# Fitting a minibinder to a putative transcriptional regulator from Eubacteriales

The starting design is a 71-residue helical minibinder that meets its target, a putative transcriptional regulator from Eubacteriales, mainly through its first and third helices.

Target sequence: MGTAERRLEILKYLCKKRHATMPELSEQFGVSLRTIQRDIYEIETTFRVPIDVKCGKYDGGVYVIGNYSFDRTYMHSDEIILLRKIQEIVENKISEKESVMLLQIIKNYEKPA

Starting design: GEVQELLKRIAERLLEEFEDDDEMKDAIRDFIKMIERYGADDDETLRAQLRILLRIFRIAIRRRERRRRRQ

In silico complex, binder last:
Amino acid sequence: MGTAERRLEILKYLCKKRHATMPELSEQFGVSLRTIQRDIYEIETTFRVPIDVKCGKYDGGVYVIGNYSFDRTYMHSDEIILLRKIQEIVENKISEKESVMLLQIIKNYEKPA
Amino acid sequence: GEVQELLKRIAERLLEEFEDDDEMKDAIRDFIKMIERYGADDDETLRAQLRILLRIFRIAIRRRERRRRRQ
């Protein structure tokens, strides 16, 4: 399993359970505690996932803040700006159907004025 | 599904756009593997996948702009 795949799996697992301990994640994904710690750090910092980490030998745990996925159907304005830049780069390199789909996705996540 | 294929296609075009950036190419290839394995079947997954793609893209653009200013 690739590193990006494992990190998405960890994120999906956390979103479903809302909380997991570091030992639980280590056992579930078959990697060391150190690897889990690095994965959580990268999920939080590189991928902009709001994660709350509680330290402790037996109480160490990771919480995905519930409002990350369920409390917000819209993306931040800076994220929409980047999506539109991607759209500009690819609009003449993808099909018309694909371009319409991309524009609809951007519209769905952009907060109404 | 259709959204999964769209994300994969977009990633492929970005890979071509940034062909001289090995770190972005590696990240995009990992992203494509993720898309192929875990479709965008729900809104939570789609948003997470988009944010991952945006992070990769932002870093690559910043690297490109820094290279251009140094020339």
């Amino acid at each position: 399993m690739g590193t990006a795949e494992r990190r998405l799996e960890i994120l999906k697992y956390l979103c479903k359970k809302r909380h997991a301990t570091m030992p639980e994640l280590s056992e579930q994904f078959g990697v060391s505690l150190r690897t889990i710690q690095r994965d959580i750090y990268e999920i939080e910092t590189t991928f902009r996932v709001p994660i709350d980490v509680k330290c402790g030998k037996y109480d160490g745990g990771v919480y995905v803040i519930g409002n990350y996925s369920f409390d917000r159907t819209y993306m931040h304005s800076d994220e929409i700006i980047l999506l539109r830049k991607i759209q500009e780069i690819v609009e003449n390199k993808i099909s018309e159907k694909e371009s319409v789909m991309l524009l609809q996705i951007i519209k769905n996540y952009e907060k109404p004025a | 599904g259709e959204v999964q294929e769209l994300l994969k296609r977009i990633a492929e075009r970005l890979l071509e756009e940034f062909e001289d950036d090995d770190e972005m190419k590696d990240a995009i290839r990992d992203f494509i593997k993720m898309i192929e394995r875990y479709g965008a079947d729900d809104d939570e997954t789609l948003r997470a996948q988009l944010r991952i793609l945006l992070r990769i893209f932002r870093i690559a653009i910043r690297r490109r702009e820094r290279r251009r200013r140094r020339q």

The binder's first helix lies along target residues Ile86 to Leu102. Its third helix runs from target Tyr109 across Met75, Leu82 and Ile86, while a loop tyrosine reaches the target's N-terminal helix. All structures and binding outcomes here are computed, not measured, and may be mistaken.

Each candidate edits the working design, the best binder so far, which stays in place unless a candidate improves on it.

## The helical faces and the loop

Are E2K, L14A and M34L together beneficial, detrimental or neutral? Strongly detrimental, by prediction. Binder Glu2 pairs with target Lys97, Leu14 covers target Ile86 and Ile89, and Met34 grazes target Leu8. The candidate has no reliable placement, so charge repulsion and lost hydrophobic surface are only plausible causes.

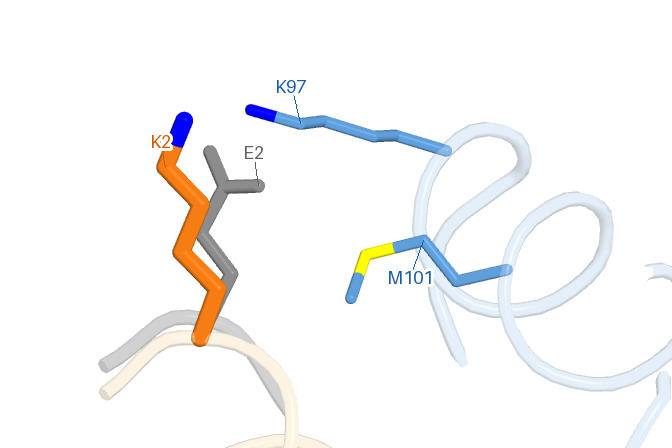
E2K near target Lys97 and Met101, with the candidate overlaid on the earlier pose, the old side chain gray, the new one orange and target residues blue. Each close-up shows one of several predicted models, with close polar atoms joined by dashes; the discussion ignores those that don't recur across predictions.

Would R9W, L53F and F57Y disrupt binding? Yes, severe disruption is predicted, with no trustworthy pose. Binder Arg9 originally pairs with target Glu98, while Leu53 and Phe57 share target Ile86. Larger rings may crowd this surface, and tyrosine brings a hydroxyl into a largely nonpolar patch.

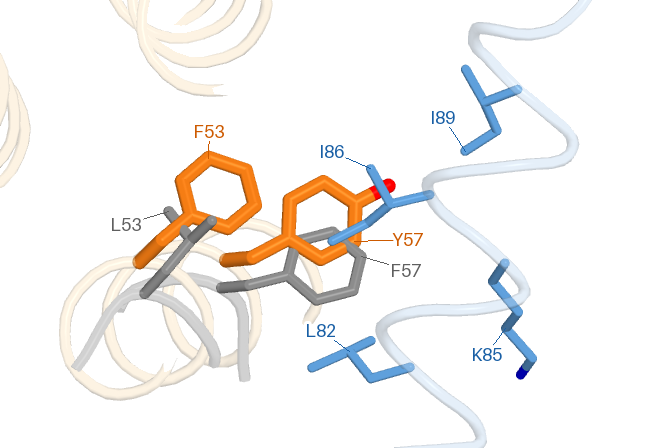
F57Y and L53F beside target Leu82, Lys85, Ile86 and Ile89.

How would I10L, Y38R and L46V change the interaction? They are expected to weaken it greatly. Binder Leu10 reaches more of the target, adding Ile86 and Val90. However, Arg38 loses the tyrosine's hold on target Glu5, Leu8 and Glu9, and the shorter Val46 hardly reaches target Tyr109. Those losses may outweigh the gain.

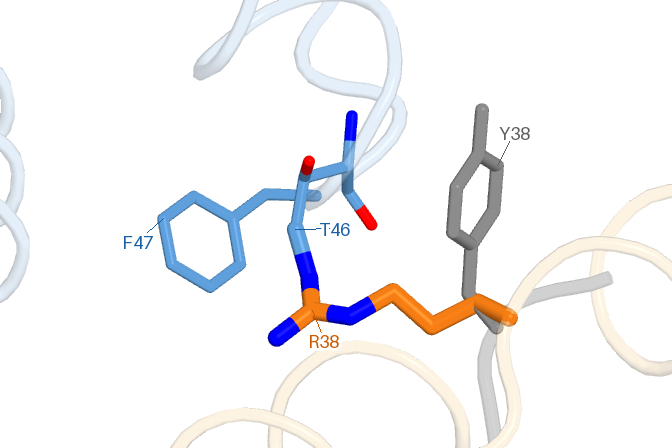
Y38R with target Thr46 and Phe47, the old binder overlaid on the new pose.

What's the binding outcome of L6V, K33R and L46T? A predicted reduction. Binder Val6 keeps target Glu98 and Met101 but loses Leu102, and Thr46 only brushes target Tyr109. Position 33 has no stable contact either way. Both shortened leucines probably leave gaps.

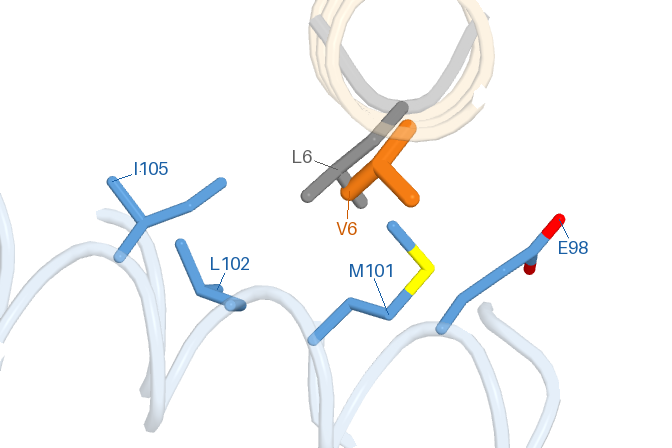
L6V among target Glu98, Met101, Leu102 and Ile105.

If E17Y and D43P were made, would binding suffer? No, it is predicted to improve, and both edits enter the working design. Binder Tyr17 keeps target Ile89 but gives up the salt bridge to Lys93. Pro43 hydrogen-bonds to target Tyr109 through its backbone, and binder Asp30 gains bonds to the backbone of target Thr3 and Ala4. Proline may steady the start of the third helix, though neither edit is tested alone.

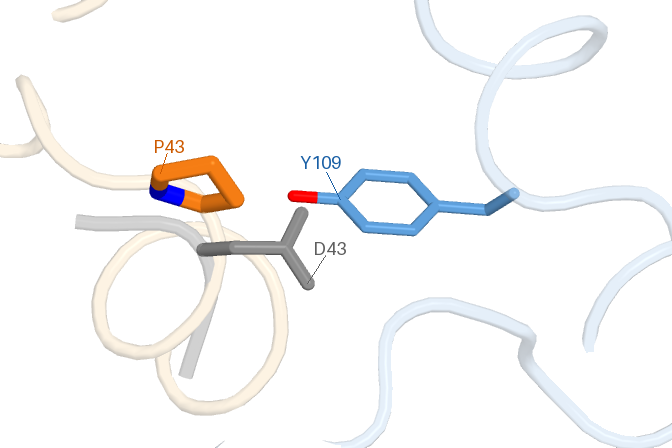
D43P next to target Tyr109.

## Around the target's Phe70

Would you call A48I with R55L beneficial, detrimental or neutral? Neutral, as modelled. Binder Ile48 trades target Phe47 for Leu8 and Lys12 while keeping Phe70. Leu55 gives up a salt bridge to target Glu42 and settles against Phe47. Gains and losses may cancel, and neither edit is kept.

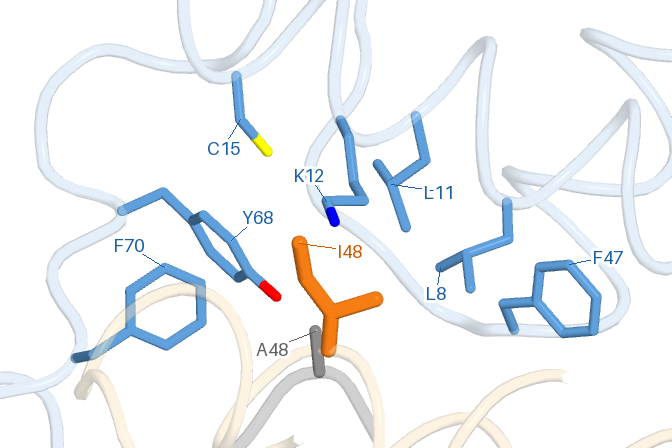
A48I with target Leu8, Lys12, Phe47, Phe70 and their neighbors.

Would R13I, A48M and R64E disrupt binding? Yes, the prediction is for weaker binding. Binder Ile13 retains target Val90 and Lys93, Met48 stretches to target Leu8, Leu11 and Lys12, and position 64 stays clear of the interface. Binder Arg9 loses its salt bridge to target Glu98, but the contacts offer no clear explanation.

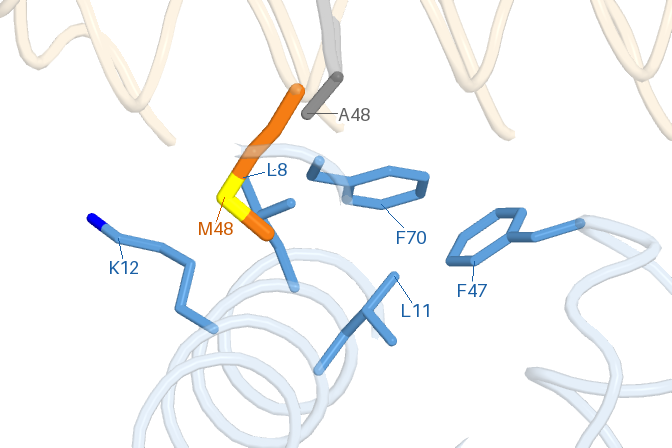
A48M with target Leu8, Leu11, Lys12, Phe47 and Phe70.

How would D30E and R47Y change the interaction? They likely wouldn't change its predicted strength, and the working design stands. Binder Glu30 lets go of the target's N-terminus. Tyr47 loses the arginine's bonds to the backbone of target Phe70 and Arg72 but still lies against Met75 and Tyr109. Its ring may compensate, although the contacts alone suggest a loss.

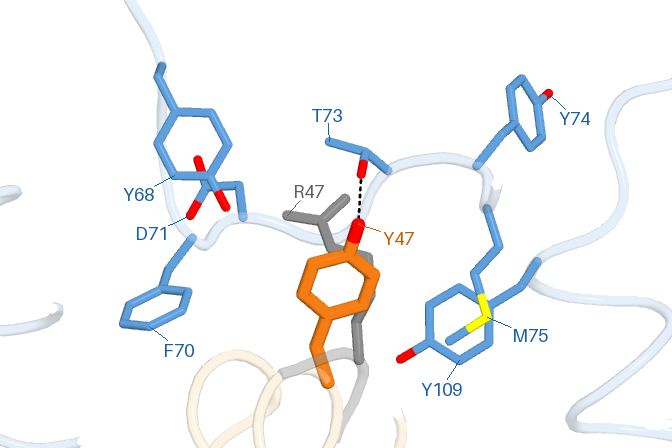
R47Y beside target Phe70, Thr73, Met75 and Tyr109.

What do R13I, E44F and L54V do to binding? They bring a predicted improvement, and all are carried into the working design. Binder Ile13 and Val54 keep their predecessors' partners. Where Glu44 lay by target Phe70 and Asp71, Phe44 nestles among Leu8, Leu11, Lys12, Cys15 and Phe70. Replacing an acid with a ring suits this mostly hydrophobic patch and is the likeliest cause, though it is not isolated.

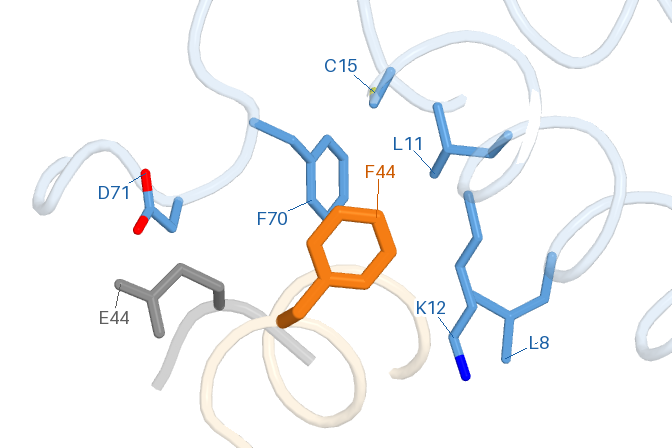
E44F among target Leu8, Leu11, Lys12, Cys15, Phe70 and Asp71.

If E2A, V3G and R47M were made, would binding suffer? Yes, heavily, according to the prediction. In the working design, binder Arg47 now hydrogen-bonds to the backbone of target Phe70, Arg72, Thr73 and Tyr74, which methionine's side chain cannot do. Binder Ala2 also loses the salt bridge to target Lys97, and Gly3 loses target Ile105.

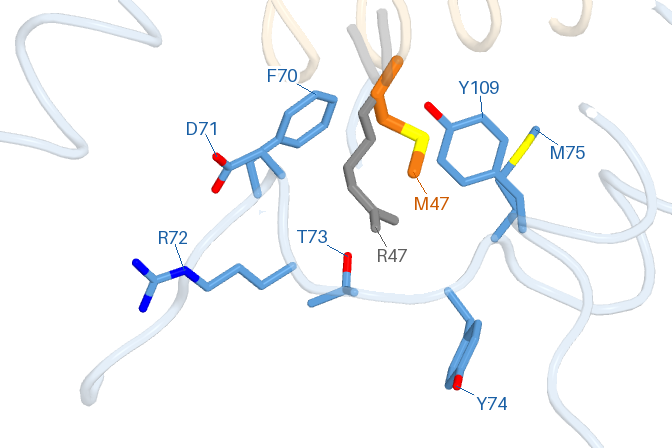
R47M beside the target's Phe70–Met75 loop and Tyr109.

Is the combination of A40P, R47M and I61L beneficial, detrimental or neutral? Detrimental, as computed. Binder Pro40 makes no lasting contact and Leu61 only skims target Leu82. Met47 stays against target Phe70, Thr73 and Tyr109 without the backbone bonds, which makes it the main suspect.

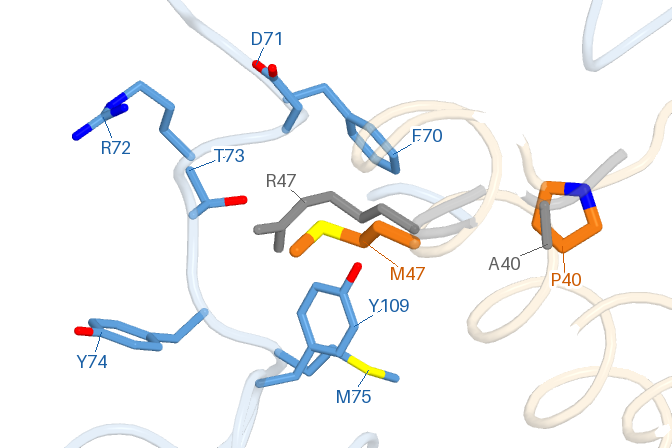
R47M and A40P, shown with the target's Phe70–Met75 loop and Tyr109.

## Along the target's C-terminal helices

Would L50T and R58E disrupt binding? Yes, a loss is expected. Binder Thr50 keeps target Tyr109 and gains Leu83 but loses Met75 and Ile105, plausibly because it is too small and polar for the site. Glu58 turns a salt bridge with target Asp78 into a meeting of like charges.

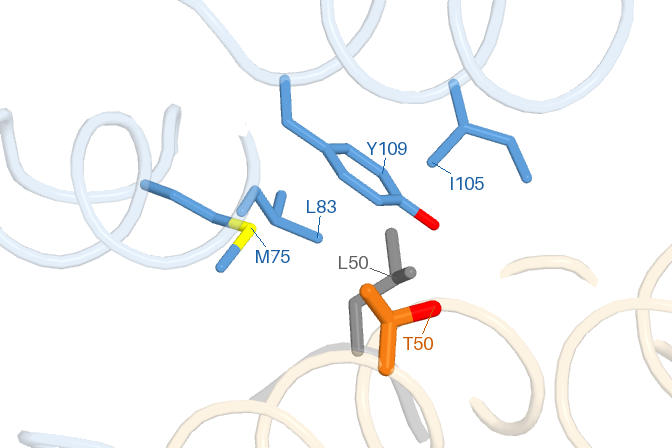
L50T among target Met75, Leu83, Ile105 and Tyr109.

How would R9E and I10F change the interaction? They would weaken it in the model. Binder Glu9 drops a bond to the backbone of target Lys93 and sits near the acidic Glu98. Phe10 adds target Ile86 and Ile94 to Val90 and Leu102, but repulsion or crowding may outweigh that extra contact.

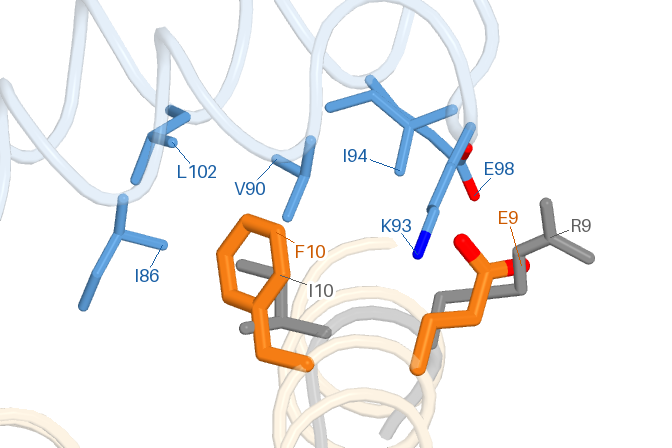
I10F and R9E with target Ile86, Val90, Lys93, Ile94, Glu98 and Leu102.

What's the binding outcome of T45V with R58E? No meaningful shift is predicted, so neither is adopted. Binder position 45 merely swaps a glancing contact with target Lys12 for one with Leu8. Glu58 keeps target Leu82, shedding both the Asp78 salt bridge and an unfavorable approach to target Arg48. That bridge seems dispensable, which points toward L50T in the earlier pairing.

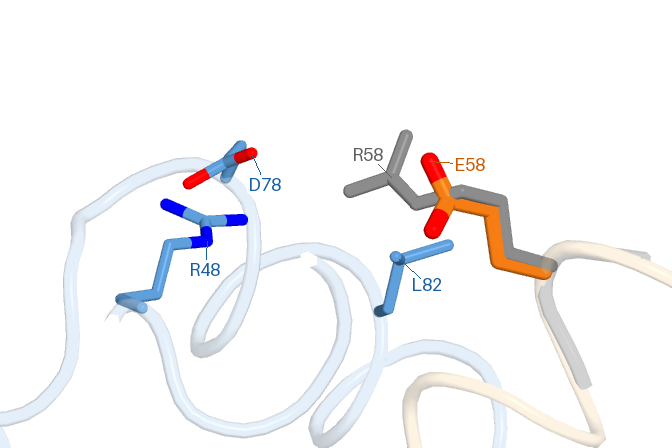
R58E with target Arg48, Asp78 and Leu82.

If I13W and V54Y were made, would binding suffer? Yes, it is predicted to. Binder Trp13 adds target Ile89, and Tyr54 bonds to target Asp78 but leaves Leu83. Meanwhile binder Ile10, Tyr17 and Leu53 each lose a hydrophobic partner, suggesting that the big rings displace their neighbors.

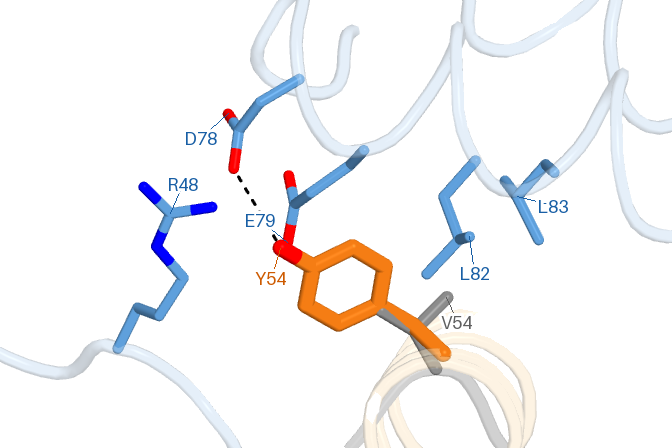
V54Y with target Arg48, Asp78, Glu79, Leu82 and Leu83.

## The polar contacts and the binder's N-terminus

Do V3S, R37N and R47Q count as beneficial, detrimental or neutral? The prediction says detrimental. Binder Ser3 has only a faint hold on target Ile105, and Asn37 turns a salt bridge with target Glu5 into a hydrogen bond. Gln47, though polar, makes none of the arginine's backbone bonds, perhaps for lack of reach.

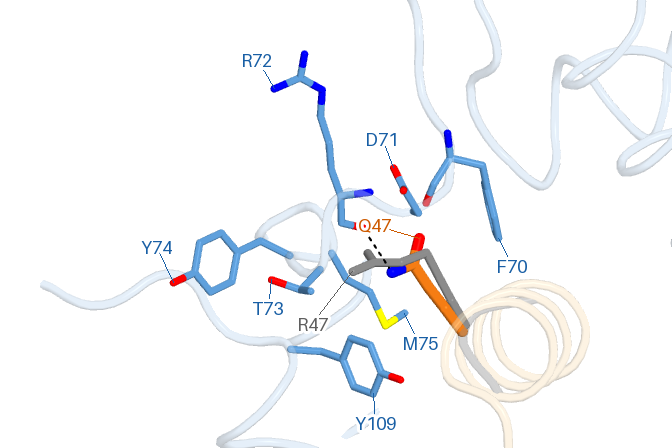
R47Q beside the target's Phe70–Met75 loop and Tyr109.

Would E2A, I52L and R55K disrupt binding? Yes, modelled binding weakens. Binder Lys55 preserves the salt bridge to target Glu42 and bonds to target Thr45 and Thr46. But Ala2 cannot pair with target Lys97, and Leu52 shifts from target Phe47 to Thr46. Either could be costly, as could binder Arg47's loosened grip on the loop.

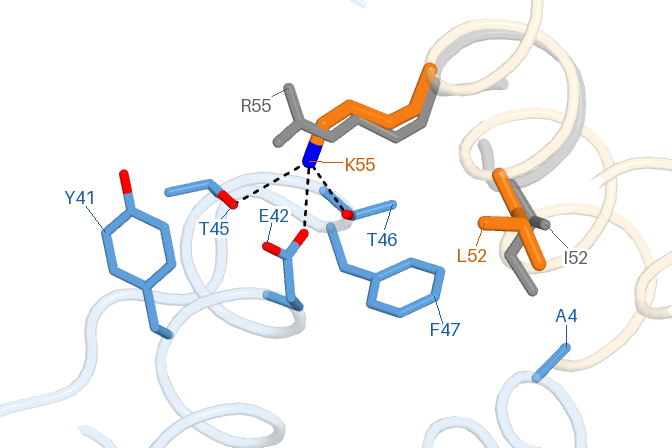
R55K and I52L near target Glu42, Thr45, Thr46 and Phe47.

How would E2A, V3G and R47L change the interaction? They are predicted to weaken it sharply. Binder Leu47 touches target Phe70, Met75 and Tyr109 without bonding to the loop, while Ala2 and Gly3 again give up target Lys97 and Ile105. As with methionine, changing both regions probably compounds the damage, and glycine may also fray the first helix.

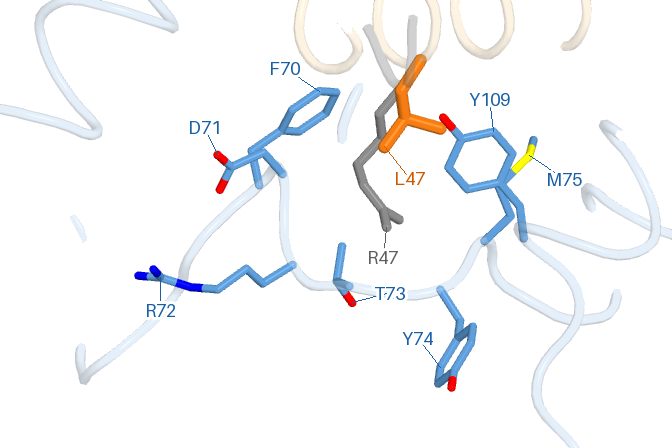
R47L beside the target's Phe70–Met75 loop and Tyr109.

What comes of R9W with R55N? A reduction in predicted binding. Binder Trp9 keeps the bond to the backbone of target Lys93 but carries no charge. Asn55 bonds to target Thr46 and loses the Glu42 salt bridge. Since Leu55 also lost that bridge in a neutral candidate, its loss alone is an uncertain explanation.

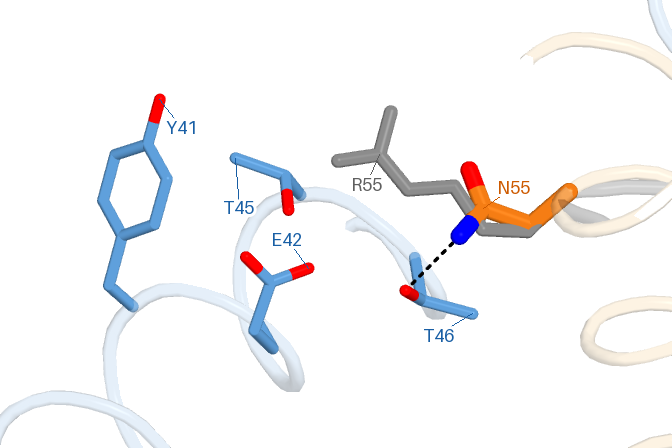
R55N with target Tyr41, Glu42, Thr45 and Thr46.

## What the target asks of a binder

The best design overall carries R13I, E17Y, D43P, E44F and L54V. It has a confidently modelled interface and is predicted to bind better than the start.

Final design: GEVQELLKRIAEILLEYFEDDDEMKDAIRDFIKMIERYGADDPFTLRAQLRILVRIFRIAIRRRERRRRRQ

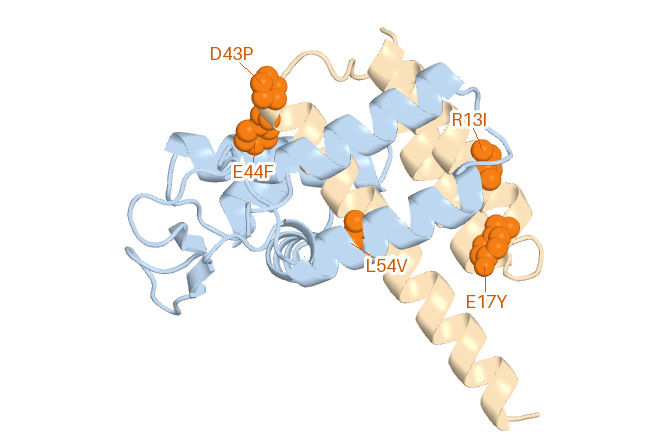
The final complex, with the target pale blue, the binder pale orange and side chains that differ from the start as orange spheres.

The predictions favor a broad hydrophobic face of moderately sized side chains. Binder Leu6, Ile10 and Ile13 cover target Val90 and Leu102, while Leu50, Leu53, Val54 and Phe57 cover Met75, Leu82, Leu83 and Ile86. They also favor an aromatic at binder position 44 for the patch around target Leu11 and Phe70, together with Pro43 and Tyr17.

Among polar contacts, they favor binder Arg47 against the backbone of the target's Phe70–Tyr74 loop, Glu2 opposite target Lys97, and Tyr38 by target Glu9. Tyrosine at 47 is tolerated in an earlier working design, and the salt bridges from binder Arg55 and Arg58 appear negotiable.

Because edits always come in groups, the warnings are inferences. The predictions disfavor shrinking binder positions 3, 6, 46 and 50, removing the charge at 2 or 9, and placing methionine, leucine or glutamine at 47. They also disfavor adding bulky rings at 10, 13, 53 or 54, where touching more of the target need not mean fitting it better.